The target is an HTH hxlR-type domain-containing protein from Actinomycetes.

Target sequence: MGNMPARRTYAEQGDACATAHAIELLGDRWTYPIVRELMLAPKRFGELESGLRGITPAVLTARLRTLETTGLVRRATIPPPSNVAVYELTDWARELEPTLAALGRWAHGSPTRTIDGAGLTPDGAVQSMTSMAPRVPVEPAIEMQLHLFDARLERPVGYDYALSWDPAGLRIIRGRNPLATTTLRADSSEWAMILHAAQPLAGSGVEVEGDVALIERIVALIQG

Starting nanobody sequence: QVQLVESGGGLVQAGGSLRLSCAASGFTFSYSDYYWYRQAPGKEREWVAAIDSFEGEIEYADSVKGRFTISRDNAKNTVYLQMNSLKPEDTAVYYCYVLGRGTYWGQGTQVTVSA

This is the structural model for those sequences.
């Protein structure tokens, strides 16, 4: 039965709290993962699907339609000659980035959180880095290239990220870093475990072209 | 709050020159790819030129090679299109397009080349 009545909003039940509305917007199990996977770049439907382990195409279609209605997601087309349909966050939705980072830092200390058998997508790992990075001056500035892939996928696609860390903070964006002479190539879940769960870098599957000491410095900075 | 504002369009005689500008604001565009597109009346929008974020690698559509030059000034977050040896078939609305964290189009600037 696909015609269940729409659920009432908090405001329709008499609650005018803006935070309650925010929880309503984000409360579906797929809303945050979709926002996460669109935070750094627009993505085709298939790219989104691959980053959302366990979603079906029908569910993803329905969620994207809802997120368009609520103003969090919009469709775009890469223009001719490519003519590729993509989804992207609205500018309003991108304003969630610091709020979601704060939620992640808070939830990191959850007494019921377990990560056994769990991993992170490339975009998830990058966003976790920026969320968990200490607010300390970094001198000399670090410029680096990341290439992350999700080894949990049958045919993983690698994603490139430009990393800059200086006294203004850590910034990681999709793309190539023209200042970088060091490149890290890694499975995103393994990289996250090295950074956040104290797995050793030595003997890992991480590949470094250039200055290994730079990678060790990044690991030490994030681990504290 | 990303905005792209094109300027520099106008009416020019065949053989003349114009320089278009695209000023970007809202966040850092140093890692974004910039494109110029154009759309003549009744035609589909077509790609004209691109300049990437990495080493400023540049590509042109065959119809404009040797006549148009794209460049960027990262300090001003501005992309330029120098158009020389203009032909009536270059008449179109010219659009700036950026692909970064999202996709953004400018409002366009009209270029009209009279015979």

All structures and binding effects described here are computed, not measured.

## Mutant 1: positions 31 and 104

The nanobody, numbered sequentially like the target, takes Tyr31→Trp in CDR1 and Tyr104→His in CDR3. Neither tyrosine has assignable contacts, because the starting design cannot be placed reliably on the target. Predicted binding under these changes is impaired. The mutant's placement is also uncertain, so the starting design remains the parent, meaning the best design so far.

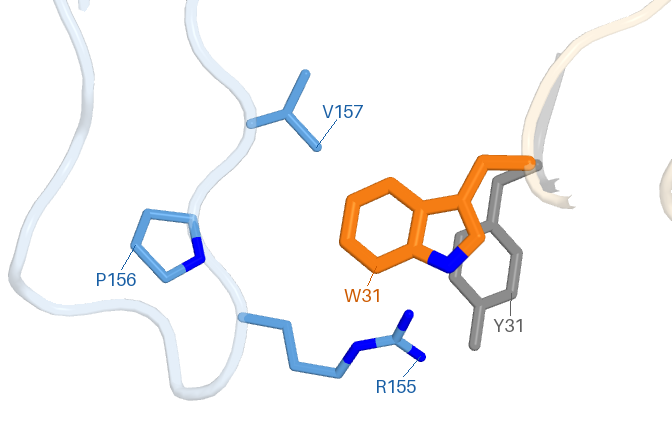
Tyr31→Trp near target Arg155, Pro156 and Val157, with the old binder laid onto the new pose (old side chain gray, new one orange, target residues blue). Each close-up shows one of several predicted models, with close polar atoms joined by dashes; a bond that most other predictions lack is treated as absent in the text.

## Mutant 2: three neighbors in CDR3

Arg101→Gly, Gly102→Ala and Thr103→Asp make a stretch with no known partners more acidic and shift its flexible glycine. So here's the deal: this mutant is predicted to bind worse, and it is dropped. There is no dependable structure to explain why.

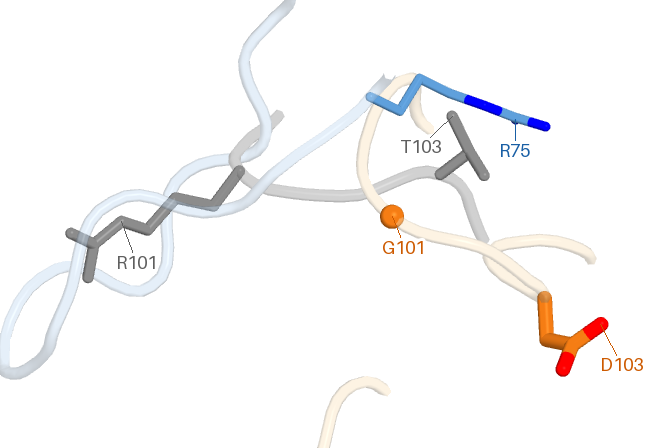
Thr103→Asp and Arg101→Gly near target Arg75, with the old binder laid onto the new pose.

## Mutant 3: positions 31, 99 and 102

Tyr31→Phe removes a hydroxyl, Leu99→Tyr adds a ring and Gly102→Gln adds an amide, again with no established contacts to compare. Modelled against the target, the mutant shows a loss in affinity. It finds no convincing binding mode, and the parent stays.

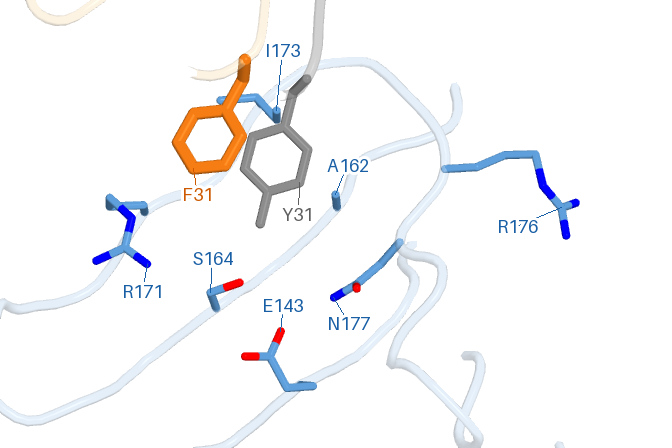
Tyr31→Phe among target residues including Ala162, Ser164 and Ile173.

## Mutant 4: positions 31, 101 and 103

Tyr31→Asn comes with Arg101→Tyr and Thr103→Arg, which move a positive charge along the still unplaced CDR3. As a result, predicted affinity falls. The complex remains too uncertain to blame any one change, and none is kept.

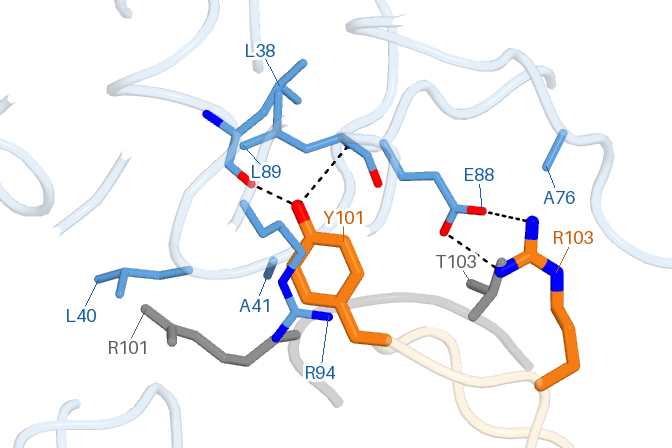
Arg101→Tyr and Thr103→Arg with target residues including Leu40, Glu88 and Arg94.

## Mutant 5: a change in each loop

Tyr31→Phe is combined with Ser53→Gly in CDR2 and Leu99→Trp in CDR3, all at positions without defined partners. Set against the parent, the mutant's computed binding is judged worse. No trustworthy pose supplies a reason, and the starting design carries on.

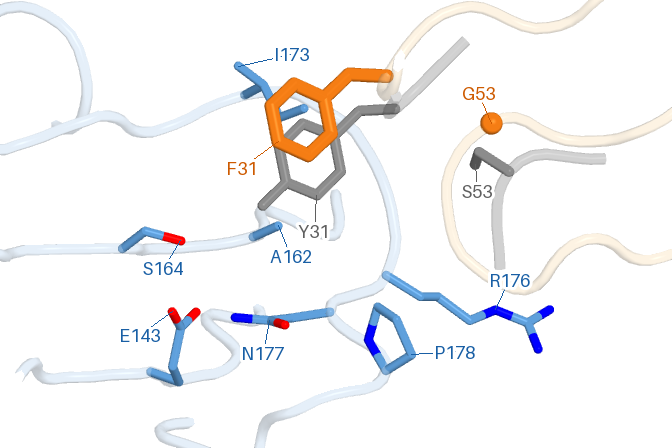
Tyr31→Phe and Ser53→Gly with target residues including Ala162, Ile173 and Arg176.

## Mutant 6: positions 31, 101 and 102

Tyr31→Met, Arg101→Asn and Gly102→Gln replace residues whose contacts are likewise unknown. The prediction: likely a better binder than the parent, so all three go forward.

Now there is an interface to read. Met31 lies against target Ala162 and Ile173, and Asn101 against target Leu40 and Arg94. Gln102 meets target Glu88 and Arg94 and hydrogen-bonds to Asp91. Flexible, nonpolar methionine may suit that hydrophobic strand surface better than the rings or asparagine tried earlier, while the two amides suit a charged patch. Removing Arg101 may also relieve repulsion from target Arg94. The credit is shared, and Gln102 was not enough in mutant 3.

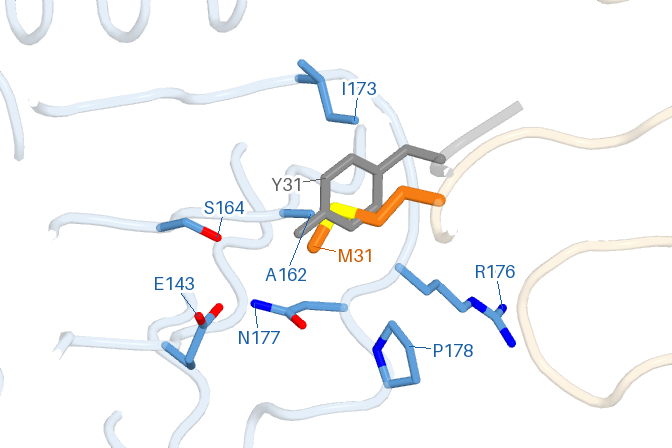
Tyr31→Met with target residues including Ala162, Ser164 and Ile173.

## Mutant 7: position 99

Leu99→Arg alters a CDR3 side chain that rests on target Pro42 and Ile78. Predicted binding is severely impaired, and Leu99 stays. The mutant no longer settles into a reliable pose. Since this change stands alone, the inference is fairly direct: proline and isoleucine offer a nonpolar surface, with nothing to repay the cost of stripping water from a charged guanidinium.

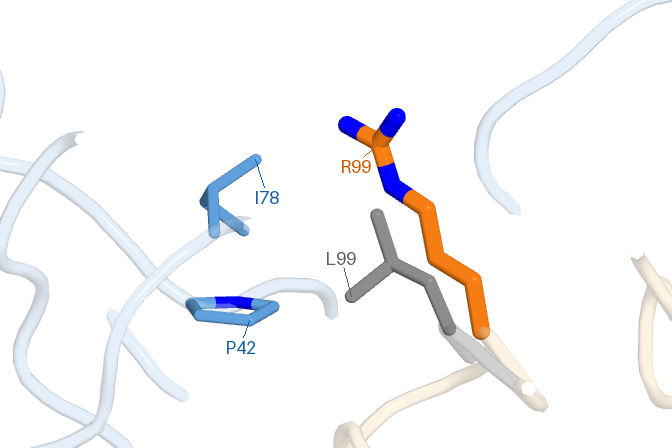
Leu99→Arg beside target Pro42 and Ile78.

## Mutant 8: positions 99 and 102

Leu99→Arg is paired with Gln102→Glu. In the parent, the leucine touches target Pro42 and Ile78, while the glutamine contacts target Glu88 and Arg94 and bonds to Asp91. Here's how it goes: the mutant is expected to bind far worse, and it is discarded.

The pose is again lost. Glutamate gives up the amide's hydrogen-bond donor and would put negative charge near two target acids, but Arg99 alone could account for the result.

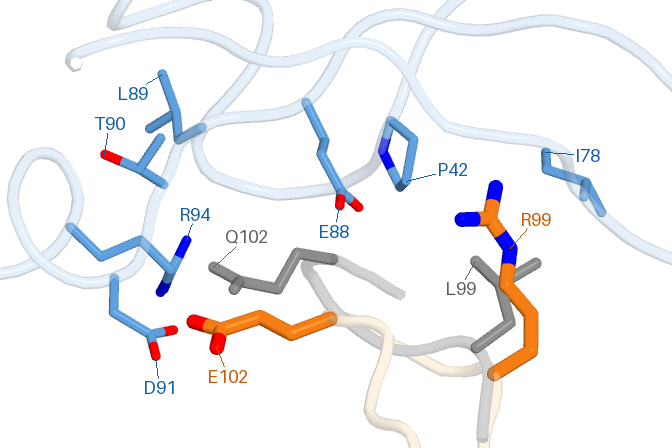
Gln102→Glu and Leu99→Arg laid onto the parent's pose, with target residues including Pro42, Ile78, Glu88 and Asp91.

## Mutant 9: positions 30, 52, 54 and 97

The changes are Ser30→Arg, Asp52→Ser, Phe54→Trp and Tyr97→Trp. Ser30 and Asp52 have no lasting contacts, Phe54 leans on target Arg176, and Tyr97 on target Pro79. The computed result is a gain in affinity, making this the parent.

Arg30 forms a salt bridge with target Glu143, hydrogen-bonds to Ser164 and touches Leu179. Trp97 covers target Ile78 as well as Pro79, Trp54 stays on target Arg176, and Ser52 remains free. Elsewhere, binder Ser53 gains a hydrogen bond to the Arg176 backbone, while binder Thr103 stops packing against target Glu88. The new charge pair and broader aromatic cover are plausible contributors, though neither is tested alone.

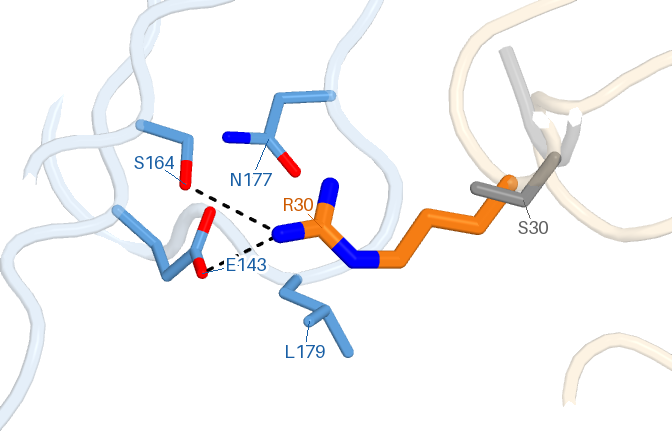
Ser30→Arg with target Glu143, Ser164, Asn177 and Leu179.

## Mutant 10: position 100

Gly100→Val adds a side chain where CDR3 only grazes target Leu40, Ala41 and Pro42. As a result, modelled affinity drops, and the glycine is retained.

Valine merely brushes Leu40 and Ala41. Meanwhile, binder Leu99 loses target Ile78, and binder Gln102 loses a hydrogen bond it makes in the parent to the backbone of target Leu89. A β-branched residue probably restricts the loop's shape, disturbing its neighbors without adding useful contact.

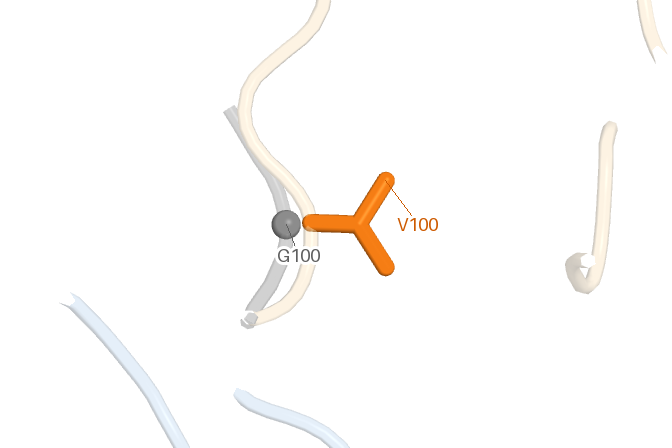
Gly100→Val, with no target residue close enough to be drawn.

## Mutant 11: positions 30, 53, 100 and 102

This mutant carries Arg30→His, Ser53→Leu, Gly100→Leu and Gln102→Asp. Arg30 engages target Glu143, Ser164 and Leu179; Ser53 bonds to target Arg176; Gly100 skims target Leu40 through Pro42; and Gln102 meets target Glu88, Leu89, Asp91 and Arg94. Compared with the parent, its predicted binding is judged far worse, and nothing is kept.

No credible pose survives. Histidine lacks arginine's reach and dependable charge, and aspartate would face an acidic patch, so several changes may contribute.

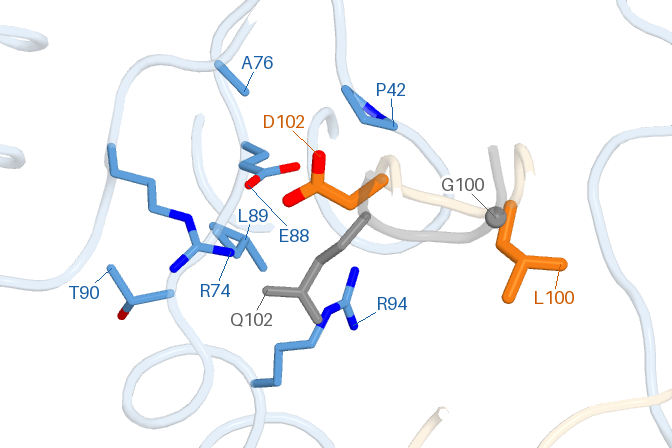
Gln102→Asp and Gly100→Leu laid onto the parent's pose, with target residues including Pro42, Glu88 and Arg94.

## Mutant 12: positions 50, 58 and 100

Ala50→Ser and Ile58→Thr alter CDR2 residues with no persistent contacts, and Gly100→Glu replaces the glycine skimming target Leu40 through Pro42. The prediction: likely a stronger binder, and it becomes the parent.

Ser50 hydrogen-bonds to the backbone of target Pro80, Glu100 reaches target Ile173, and Thr58 finds no partner. Binder Thr28 gains a hydrogen bond to target Arg171, and binder Tyr35 and Trp47 settle onto target Pro79 as binder Trp105 leaves it. Binder Tyr37 and Gln102 lose their bonds to the target backbone at Pro80 and Leu89, respectively. The gain may reflect a better seat for the target's proline-rich loop. Position 100 evidently accepts a long side chain here, so size alone seems unlikely to explain valine's result.

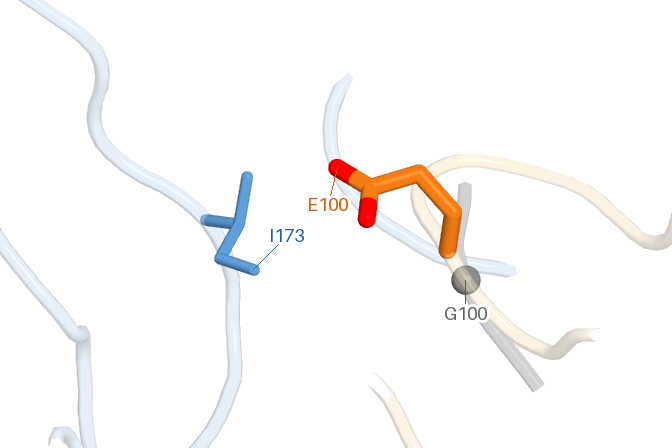
Gly100→Glu beside target Ile173.

## Mutant 13: positions 30, 50, 100 and 104

Next come Arg30→Phe, Ser50→Thr, Glu100→Gln and Tyr104→Phe. Arg30 pairs with target Glu143 and touches Pro178 and Leu179; Ser50 bonds to target Pro80; Glu100 rests on target Ile173; and Tyr104 grazes target Asp91 and Arg94. Predicted binding under these changes is impaired, so the parent stands.

Phe30 keeps only Pro178, Gln100 makes only glancing contacts, and Phe104 has no steady partner. Thr50 preserves the hydrogen bond and adds target Pro81. The missing salt bridge is the likeliest cost, although the changes cannot be separated.

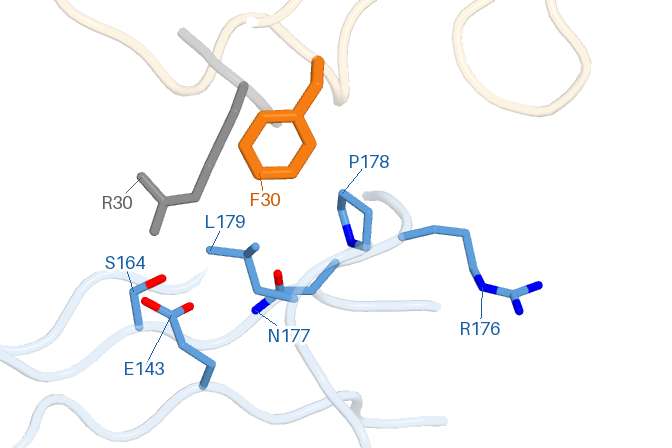
Arg30→Phe with target residues including Glu143, Pro178 and Leu179.

## Mutant 14: position 53

Ser53→Ala removes the hydroxyl from a residue that hydrogen-bonds to the backbone of target Arg176. So here's the deal: it is predicted to bind better, and the alanine is kept.

Ala53 makes no lasting contact, but its neighbors rearrange. Arg30 gains a salt bridge to target Asp166 and releases Leu179, while Trp54 trades target Arg176 for Leu179. Met31 picks up target Arg171 as binder Thr28 loses its bond there. Perhaps the serine held the loops in a less favorable register; a hydrogen bond can cost more than it returns.

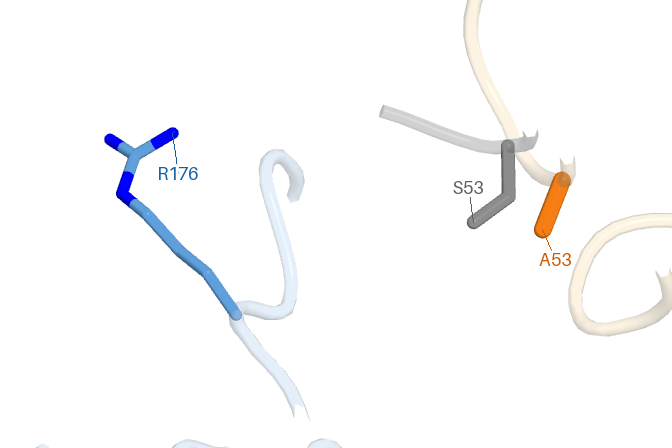
Ser53→Ala beside target Arg176.

## Mutant 15: positions 54, 59, 97 and 101

The changes are Trp54→Gln, Glu59→Met, Trp97→His and Asn101→Trp. Trp54 covers target Asn177 through Leu179, Glu59 touches target Pro80, and Trp97 covers target Ile78 and Pro79. Asn101 lies against target Arg94, with a backbone hydrogen bond. Modelled against the target, the mutant shows a large loss in affinity and is set aside.

Its placement becomes unreliable. Exchanging two broad indoles for smaller polar groups probably sacrifices packing, and Trp101 may crowd Arg94.

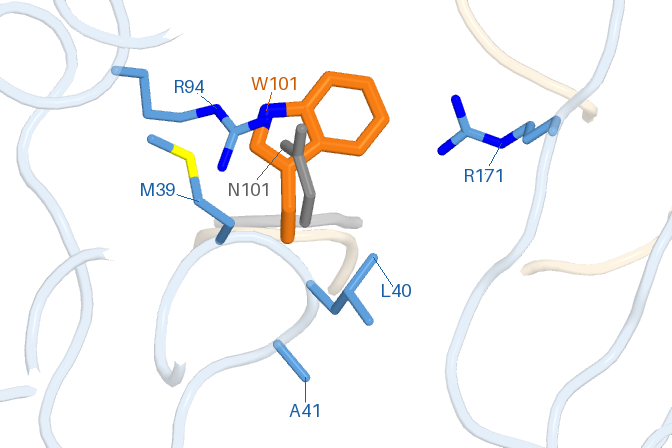
Asn101→Trp with target residues including Leu40, Arg94 and Arg171.

## Mutant 16: positions 31, 54, 101 and 104

Met31→Asp, Trp54→His, Asn101→Tyr and Tyr104→Glu come together. Met31 spans target Ala162 through Ser164, Arg171 and Ile173, and Trp54 covers target Asn177 through Leu179. Asn101 holds target Arg94, which Tyr104 just brushes. As a result of the changes, predicted affinity falls steeply, and the parent is unchanged.

No new contacts can be trusted. A carboxylate on methionine's largely nonpolar site would be costly, and, as in mutant 15, shrinking residue 54 while enlarging residue 101 may also hurt.

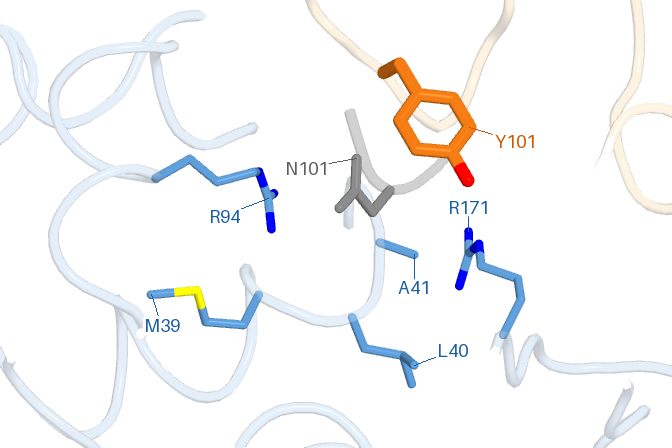
Asn101→Tyr laid onto the parent's pose, with target residues including Leu40, Arg94 and Arg171.

## Mutant 17: positions 35 and 103

Tyr35→Thr removes a ring resting on target Pro79, and Thr103→Leu replaces a residue hydrogen-bonded to target Glu88, with backbone bonds to both Glu88 and Arg74. Against the parent, computed binding is judged far worse, and neither change is kept.

Thr35 falls out of contact. Leu103 reaches target Ile78 but retains only the backbone bond to Glu88. Binder Trp47 slides from target Pro79 and Pro80 to Pro81, and binder Ser50 loses its bond to Pro80. New bonds from binder Tyr37 and Trp54 to the target backbone apparently cannot offset the disturbed proline packing and the lost hydroxyl at 103.

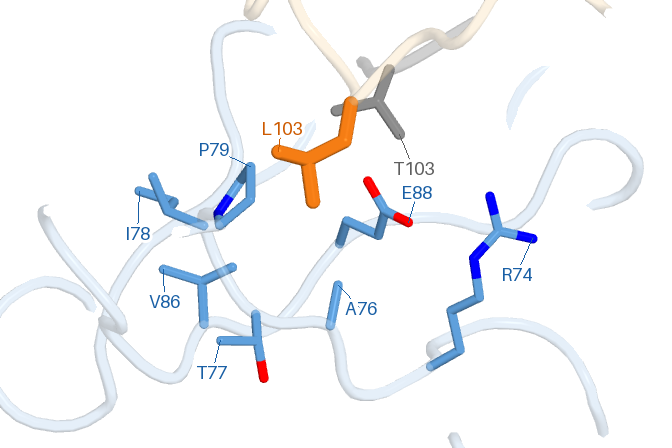
Thr103→Leu with target residues including Arg74, Ile78 and Glu88.

## Mutant 18: positions 32 and 34

Ser32→Ala and Tyr34→Phe each remove a hydroxyl from a CDR1 residue that has no stable contact with the target. The prediction: likely a better binder than the parent, and both are kept. Neither new residue engages the target, so the contacts do not explain the gain.

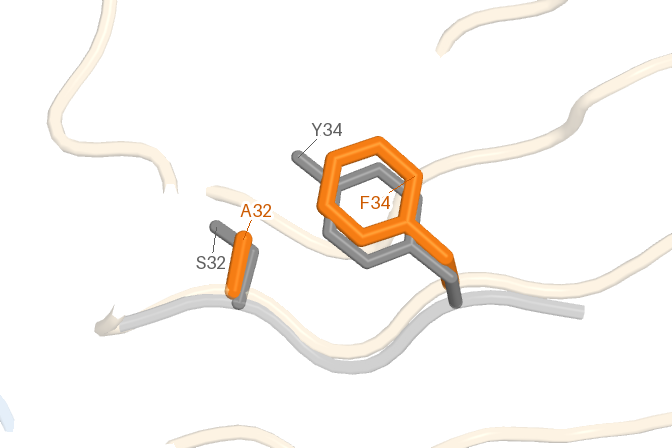
Ser32→Ala and Tyr34→Phe, with no target residue close enough to be drawn.

## The resulting design

Mutant 18 is the best overall, adding its changes to those of mutants 6, 9, 12 and 14. It is predicted to bind far better than the starting design, with a confidently modelled interface.

Final sequence: QVQLVESGGGLVQAGGSLRLSCAASGFTFRMADFYWYRQAPGKEREWVASISAWEGETEYADSVKGRFTISRDNAKNTVYLQMNSLKPEDTAVYYCWVLENQTYWGQGTQVTVSA

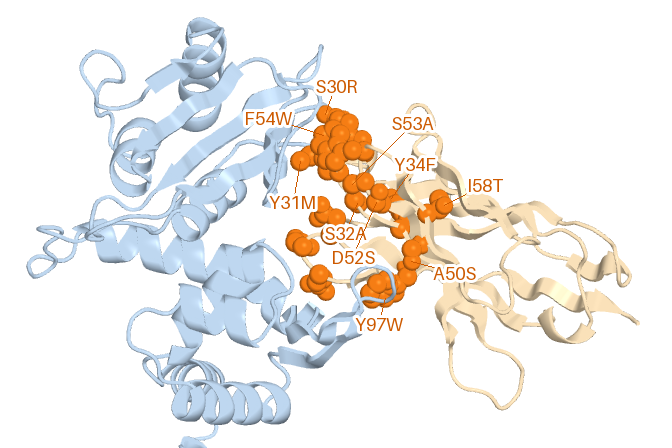
The whole final complex, with the target pale blue, the binder pale orange and side chains that differ from the start as orange spheres.

## What this target wants

The predictions favor aromatic cover for the target's Ile78, Pro79 and Pro80, supplied by binder Tyr35, Tyr37, Trp47 and Trp97. Binder Ser50 bonds to the Pro80 backbone, Glu59 packs alongside, and nonpolar Leu99 bridges target Pro42 and Ile78.

On a second patch, they favor a long positive side chain at binder position 30, reaching target Glu143 and Asp166, and a flexible hydrophobe at 31, over target Ala162 and Ile173. A broad ring at 54 covers target Asn177 through Leu179, with alanine preferred to serine at 53. In the final model, binder Glu100 forms a salt bridge with target Arg171.

Against target Glu88, Asp91 and Arg94, they favor neutral hydrogen-bonding residues: binder Asn101, Gln102 and Thr103.

The clearest things to avoid, each tested alone, are arginine at 99 and valine at 100. Combined changes argue more tentatively against shrinking the aromatics at 35, 54 and 97, giving up Arg30, putting a large ring at 101, or placing acids at 31 and 102.